# Side chain by side chain: a minibinder for a TIGR02301 family protein

The target is a TIGR02301 family protein from Erythrobacteraceae, possibly a single domain of it. Its binding site is mostly helical, with a short loop, and mixes hydrophobic, polar and charged side chains.

Target sequence: MRMRATLAALALGAGLANVPAPALAQSAAFLPAEPQDFQCFTLMQQRRTQVANAPSLTAEQRVEILNNLTIISAFYAGRLSHYSSAEAGSQFRAAATLIGNSNRQQLDAFANTCANFYLSVMELLGNTSIQATNPQQRAPQTGAPQQGQR

Starting design, a 69-residue minibinder: MDYEYDPQFKAIEAELEAMIAADRAKAGGKFSEADKAATGKKVLEILARMKNSQERKILRIFMHFKVLN

A model of the two together, with the target as the first chain:
């Protein structure tokens, strides 16, 4: 009976690979929130402009805040690097419209979301990188003389 | 993939929001550039107590935007 394989393929009608339903639910939680990425980049860039032009900041304060906003902006720019300029332009215009229609409390909450996601990825990848490159964690067994090392 | 802030982050955030709101209220709805500079200095003084440097950098961005806007 090939009905089960056909029904499993039904779950992939949205253009996803042949992935079990639990993995699809998990993938939805980790799929690039592509509109959100455009929104976060746009918000960070607008905030960079505000900081660059703010007369109440000292030069040292301005540079520090701009550097941190630039780092977060670069993180989101990297996530967006595979889009065509036409699709990116459309999404940036939509993001600018959404931000323009938002009040201060909404924008502050959204900025917190953008920063939280950035921090979560940096923490996860930092921990994973340390784990993968630490010799004492990579091969702790004494009785495993040739596990993938040639 | 959720980042959990240190408990100190929320405590300092609340202190900063209250201080900024108090300074704005004292100015009577007119928050001059001199007022922003003075409040911004207080933000830095309070943030100096935070131990987590990455969280301090994030909170500094957020609180300076509350001062500017």
């Amino acid at each position: 009976m090939r009905m089960r394989a056909t029904l499993a393929a039904l779950a992939l009608g949205a253009g996803l690979a042949n992935v079990p339903a639990p993995a699809l639910a998990q993938s939805a939680a980790f799929l690039p929130a592509e509109p959100q990425d455009f929104q976060c980049f746009t918000l960070m860039q607008q905030r960079r402009t505000q900081v660059a032009n703010a007369p109440s900041l000292t030069a040292e304060q301005r540079v520090e805040i701009l550097n941190n906003l630039t780092i977060i902006s670069a993180f989101y720019a990297g996530r967006l690097s595979h889009y065509s300029s036409a699709e990116a332009g459309s999404q940036f215009r939509a993001a600018a419209t959404l931000i323009g229609n938002s009040n201060r409390q909404q924008l502050d909450a959204f900025a917190n979301t953008c920063a939280n996601f950035y921090l979560s990825v940096m923490e996860l990848l930092g921990n994973t990188s340390i784990q993968a490159t630490n010799p004492q964690q990579r091969a702790p067994q004494t009785g495993a003389p040739q596990q993938g090392q040639r | 993939m959720d980042y959990e802030y240190d408990p100190q982050f929320k405590a300092i955030e609340a202190e900063l929001e209250a201080m900024i709101a108090a300074d704005r209220a004292k100015a009577g709805g007119k928050f001059s550039e001199a007022d922003k500079a003075a409040t911004g200095k207080k933000v830095l003084e309070i943030l100096a107590r935070m131990k987590n440097s990455q969280e301090r950098k994030i909170l500094r961005i957020f609180m300076h935007f509350k001062v500017l806007n």

All structures and binding effects here are computed, not measured in a laboratory. Each step makes one edit to the best design so far.

## Helix 2 and the end of helix 3

The first step changes glutamate 33 to tryptophan in the binder's helix 2, and is predicted to fall far short of the starting design. Glu33 rests against Pro55 in the target's loop. With tryptophan, no reliable bound arrangement emerges, perhaps because the double ring is too bulky there.

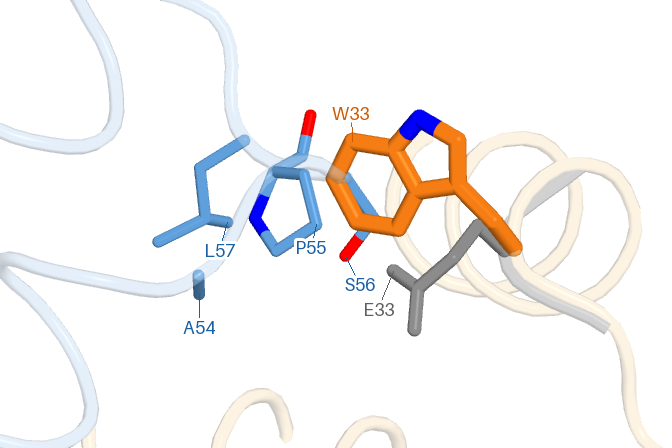
Glutamate 33 to tryptophan, overlaid on the earlier pose near target Pro55 and Ser56, with the old side chain gray, the new one orange and target residues blue. Here and below, any dashes link polar atoms that lie close in one sampled model; only those that persist from model to model count as bonds in the text.

In silico, phenylalanine 65 to lysine, in helix 3, should sharply lower affinity. The ring lies against target Arg47, Gln50 and Val51, while the lysine variant cannot be placed with confidence. A positive charge probably suits neither the arginine nor the greasy valine.

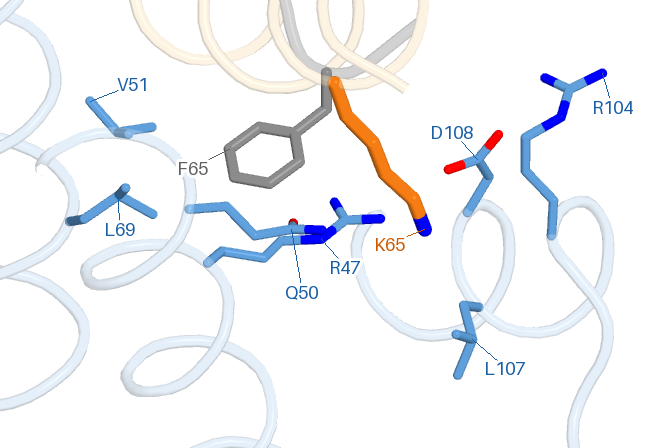
Phenylalanine 65 to lysine, overlaid on the earlier pose near target Arg47, Gln50 and Val51.

My read on phenylalanine 65 to asparagine: probably a large loss in predicted affinity. Again the binder finds no convincing position. Asparagine is neutral, short and polar, which suggests that losing hydrophobic surface here is costly even without a charge clash.

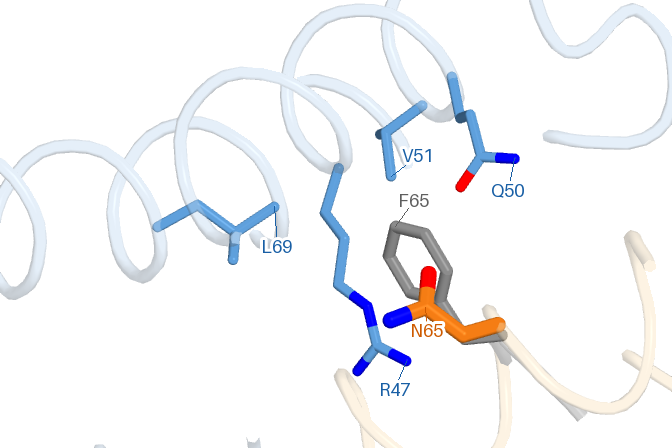
Phenylalanine 65 to asparagine, overlaid on the earlier pose near target Arg47, Val51 and Leu69.

## Around the target's Asn116 and Leu119

With tyrosine 3 changed to leucine, in the binder's opening loop, binding is expected to be strongly disfavoured. Tyr3 makes a backbone hydrogen bond to target Asn116 and lies across that residue, Leu119, Ser120 and Glu123. Leucine leaves the docking uncertain, possibly because it cannot cover the same surface.

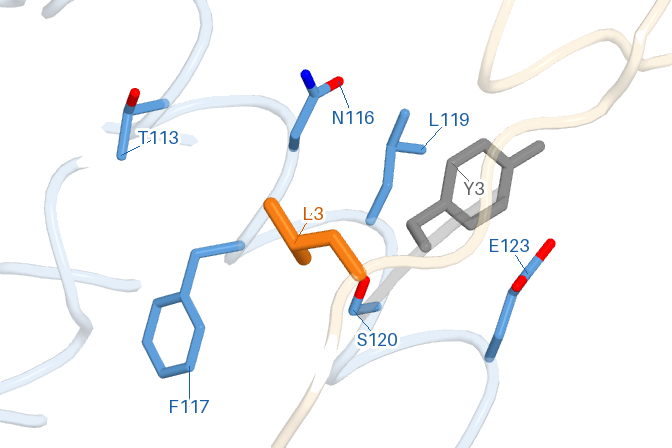
Tyrosine 3 to leucine, beside target Asn116, Leu119, Ser120 and Glu123.

Taken alone, aspartate 2 to threonine may well tighten predicted binding, and this variant replaces the start as the best design so far. Both side chains only graze target Asn116 and Ser120 from the binder's loop, so the contacts do not explain the gain.

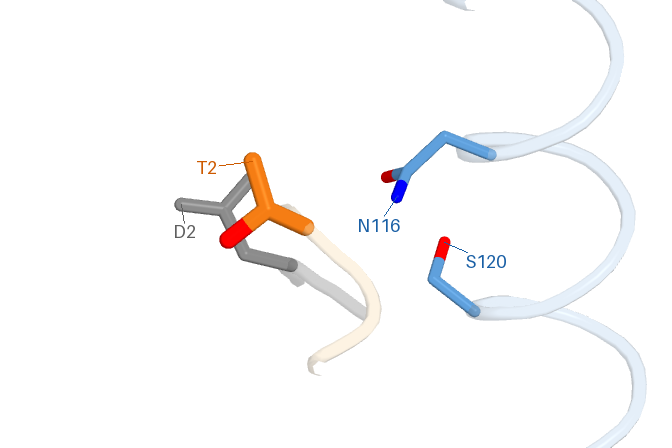
Aspartate 2 to threonine, beside target Asn116 and Ser120.

A binder carrying glutamine 54 to alanine, in helix 3, roughly matches the best design so far in modelled binding. Glutamine brushes target Tyr118 and Leu119, and alanine only the latter, so there seems little to lose. Gln54 stays.

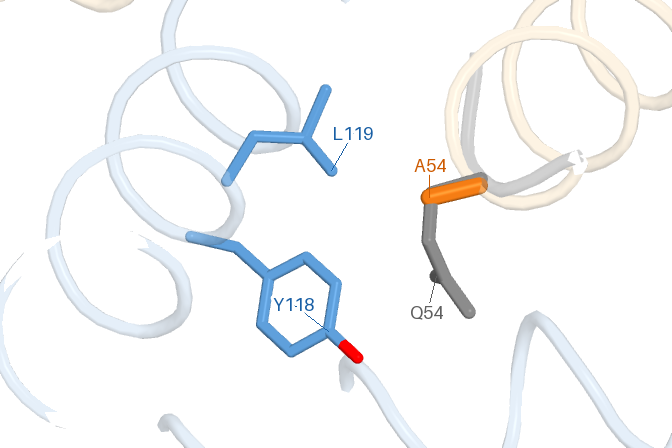
Glutamine 54 to alanine, beside target Tyr118 and Leu119.

Back in the loop, tyrosine 3 to serine is computed to underperform the best design so far by a wide margin. No dependable complex forms in the prediction. Serine offers a hydroxyl but no ring, suggesting that tyrosine's broad face is what matters against the target helix.

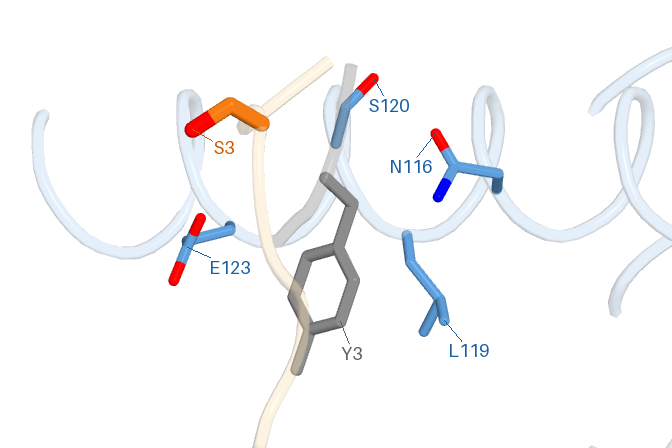
Tyrosine 3 to serine, overlaid on the earlier pose near target Asn116, Leu119, Ser120 and Glu123.

## Helix 3 and the two ends of the binder

By computation, isoleucine 61 to tyrosine should greatly reduce affinity. Ile61 reaches from helix 3 to target Asn68 and Leu69, whereas the tyrosine variant has no clear fit. The space probably accommodates a compact hydrophobic group better than a long ring with a polar tip.

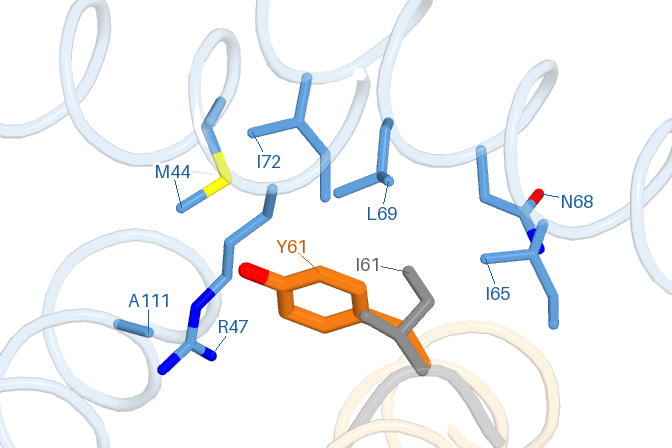
Isoleucine 61 to tyrosine, among target Asn68, Leu69 and Ile72.

For phenylalanine 65 to isoleucine, I read the prediction as a large gain in affinity, and the edit joins Thr2 in the best design so far. Before the edit, the ring touches target Arg47, Gln50, Val51 and Leu69. Isoleucine keeps only Arg47, but binder Asn69 gains a hydrogen bond to target Gln50. A smaller side chain may let the binder's tail settle while, unlike lysine or asparagine, keeping this position hydrophobic.

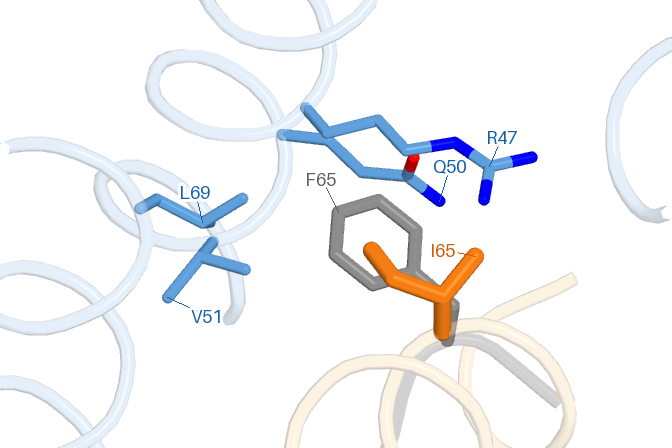
Phenylalanine 65 to isoleucine, beside target Arg47, Gln50, Val51 and Leu69.

Under the edit of tyrosine 3 to aspartate, the modelled interaction is heavily disfavoured. The binder has no well-defined placement. Like leucine and serine, aspartate lacks the ring, and its charge may also repel target Glu123.

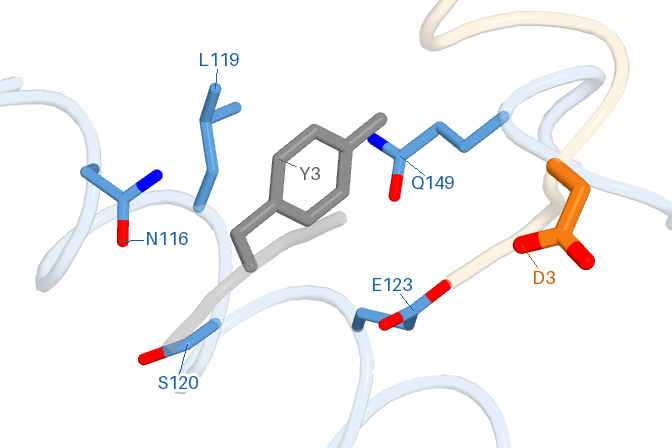
Tyrosine 3 to aspartate, overlaid on the earlier pose near target Asn116, Leu119 and Glu123.

On its own, asparagine 69 to tyrosine, at the binder's last residue, may well weaken predicted binding. The backbone hydrogen bond to target Arg104 survives, but the packing against it goes, and the hydrogen bond to target Gln50 becomes a simple contact. A small amide seems the better partner for that glutamine.

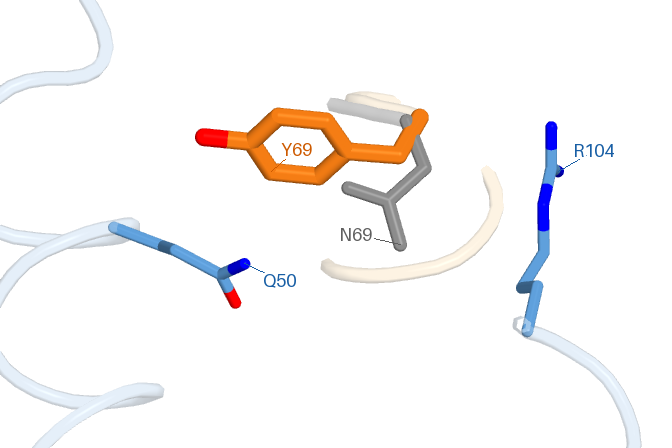
Asparagine 69 to tyrosine, beside target Gln50 and Arg104.

## Along the binding face of helix 3

The variant with arginine 60 changed to glutamine is expected to bind about as well as the best design so far. Arg60 leans on the target's Glu64 and Ile65 and forms a salt bridge with the glutamate. Glutamine keeps only the isoleucine contact, so the bridge appears dispensable, as is common where water competes for the charges.

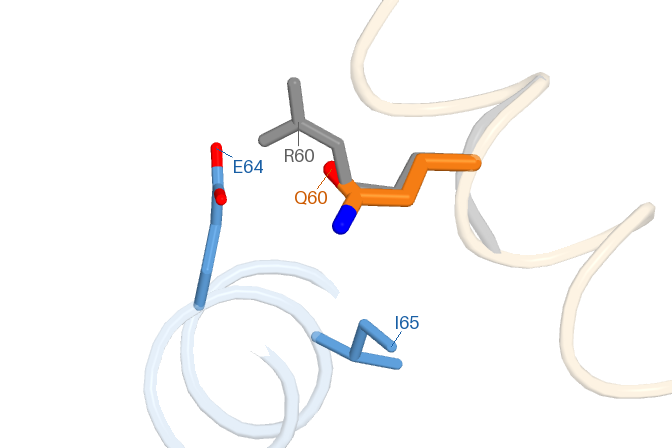
Arginine 60 to glutamine, beside target Glu64 and Ile65.

The next step, arginine 60 to leucine, stands about level with the best design so far in predicted binding. Leucine touches both target residues without a salt bridge. All three side chains reach the target's Ile65, so packing may count for more than charge here. Arg60 is retained.

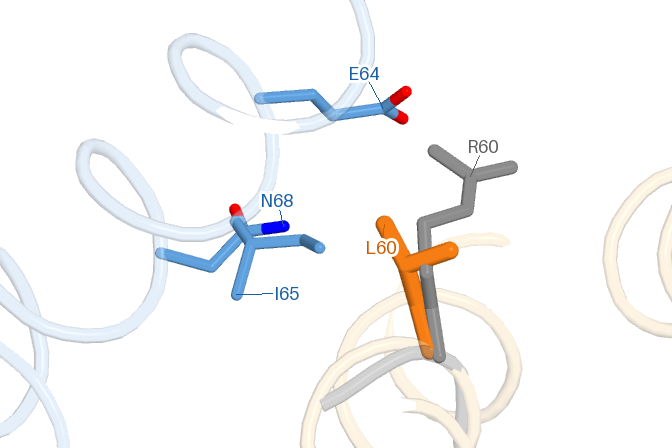
Arginine 60 to leucine, beside target Glu64, Ile65 and Asn68.

In silico, changing the binder's isoleucine 65 to lysine should cut affinity severely. Isoleucine sits against target Arg47, and lysine once more yields no trustworthy complex, consistent with a preference for hydrophobic side chains over positive charge.

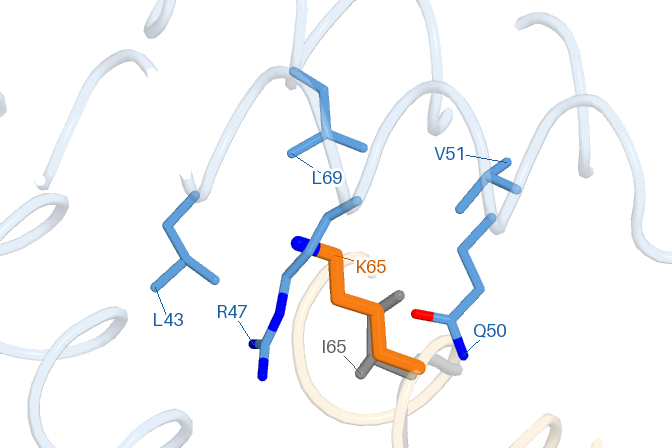
Binder isoleucine 65 to lysine, overlaid on the earlier pose near target Arg47, Gln50 and Val51.

My reading of histidine 64 to tyrosine is a probable loss in computed affinity. Both rings contact the target's Leu57 and Ile65, and tyrosine adds a hydrogen bond to its Ser56. These contacts leave the loss unexplained, a reminder that an extra hydrogen bond guarantees nothing.

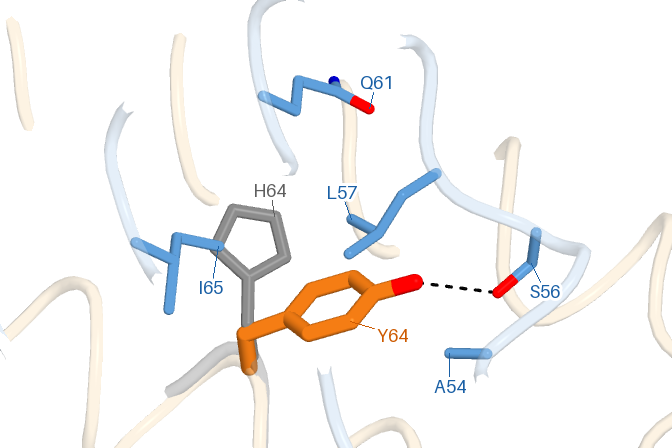
Histidine 64 to tyrosine, beside target Ser56, Leu57 and Ile65.

With lysine 57 changed to leucine, binding is predicted to be disfavoured. Leucine keeps lysine's contact with target Asn68 and adds target Ile72. Binder Gln54 also gains a hydrogen bond to target Tyr118, and binder Leu68 meets target Val51. However, binder Tyr3 and His64 lose their packing against target Asn116 and Leu57, respectively. The local gain may shift the binder away from more valuable contacts.

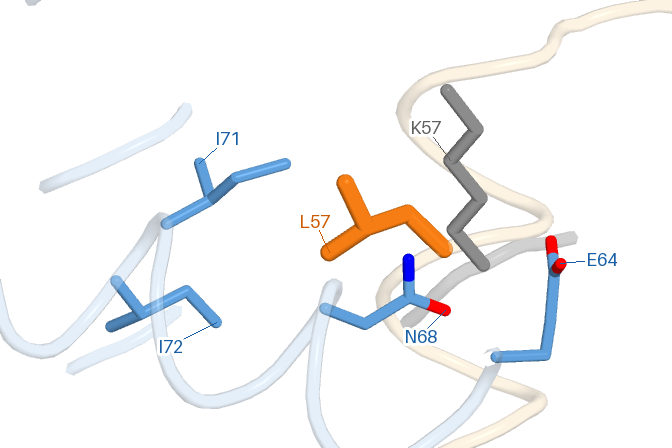
Lysine 57 to leucine, beside target Asn68 and Ile72.

## Facing the target's Gln61 and Ala115

By itself, leucine 44 to aspartate, in helix 2, may well strengthen modelled binding, and it is carried forward. Leucine rests against target Gln61, while aspartate hydrogen-bonds to it, though close to the like charge of target Glu60. Binder Arg60 now forms a salt bridge with that glutamate, and both it and binder His64 gain contact with target Gln61. This polar network plausibly outweighs the repulsion.

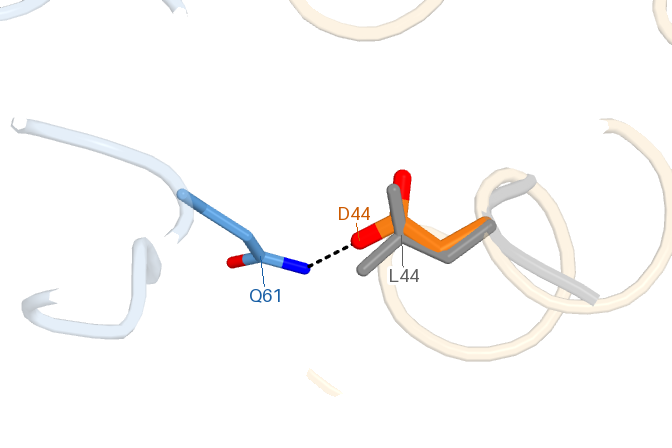
Leucine 44 to aspartate, beside target Gln61.

A binder carrying isoleucine 58 to alanine, in helix 3, about equals the best design so far in predicted binding. Isoleucine covers target Ala115 and Leu119, whereas alanine just skims Leu119. Binder Tyr5 also loses its hydrogen bond to target Asn112 and its contact with Leu119, and binder Glu33 leaves target Pro55. Why these losses cost so little is unclear from the contacts. Ile58 stays.

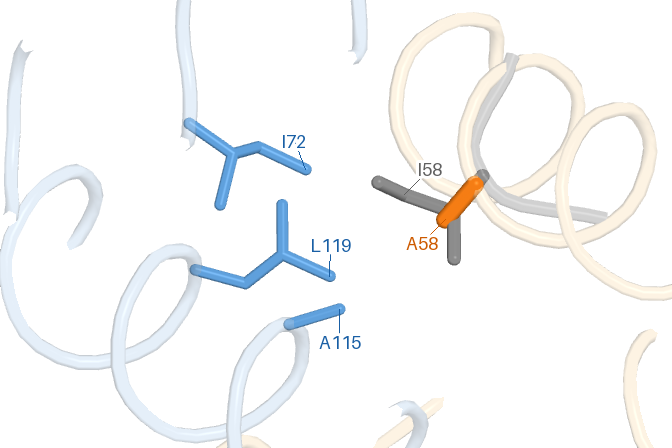
Isoleucine 58 to alanine, beside target Ile72, Ala115 and Leu119.

## The whole interface

The best design overall combines aspartate 2 to threonine, leucine 44 to aspartate and phenylalanine 65 to isoleucine. It is predicted to bind far better than the start, with a confidently modelled interface.

Final design: MTYEYDPQFKAIEAELEAMIAADRAKAGGKFSEADKAATGKKVDEILARMKNSQERKILRIFMHIKVLN

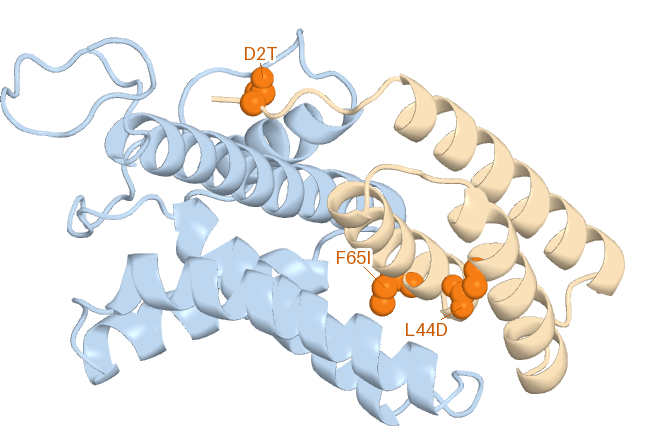
The final complex, with the target pale blue, the binder pale orange and side chains that differ from the start as orange spheres.

The predictions favour a binder held by its opening loop and helix 3. That means tyrosine at position 3, spread along the target from Asn116 to Glu123, and compact hydrophobic isoleucines at 61 and 65, against target Leu69 and Arg47 respectively. Around these, they favour small hydrogen-bonding partners: binder Asp44 for target Gln61 and binder Asn69 for target Gln50. On the binder they also prefer Thr2, Glu33, Lys57 and His64 to the alternatives seen, while positions 54, 58 and 60 tolerate the edits tried.

They argue against removing the binder's ring at position 3, putting polar or positive side chains at 65, using leucine at 57, or introducing large aromatics at 33, 61, 64 or 69.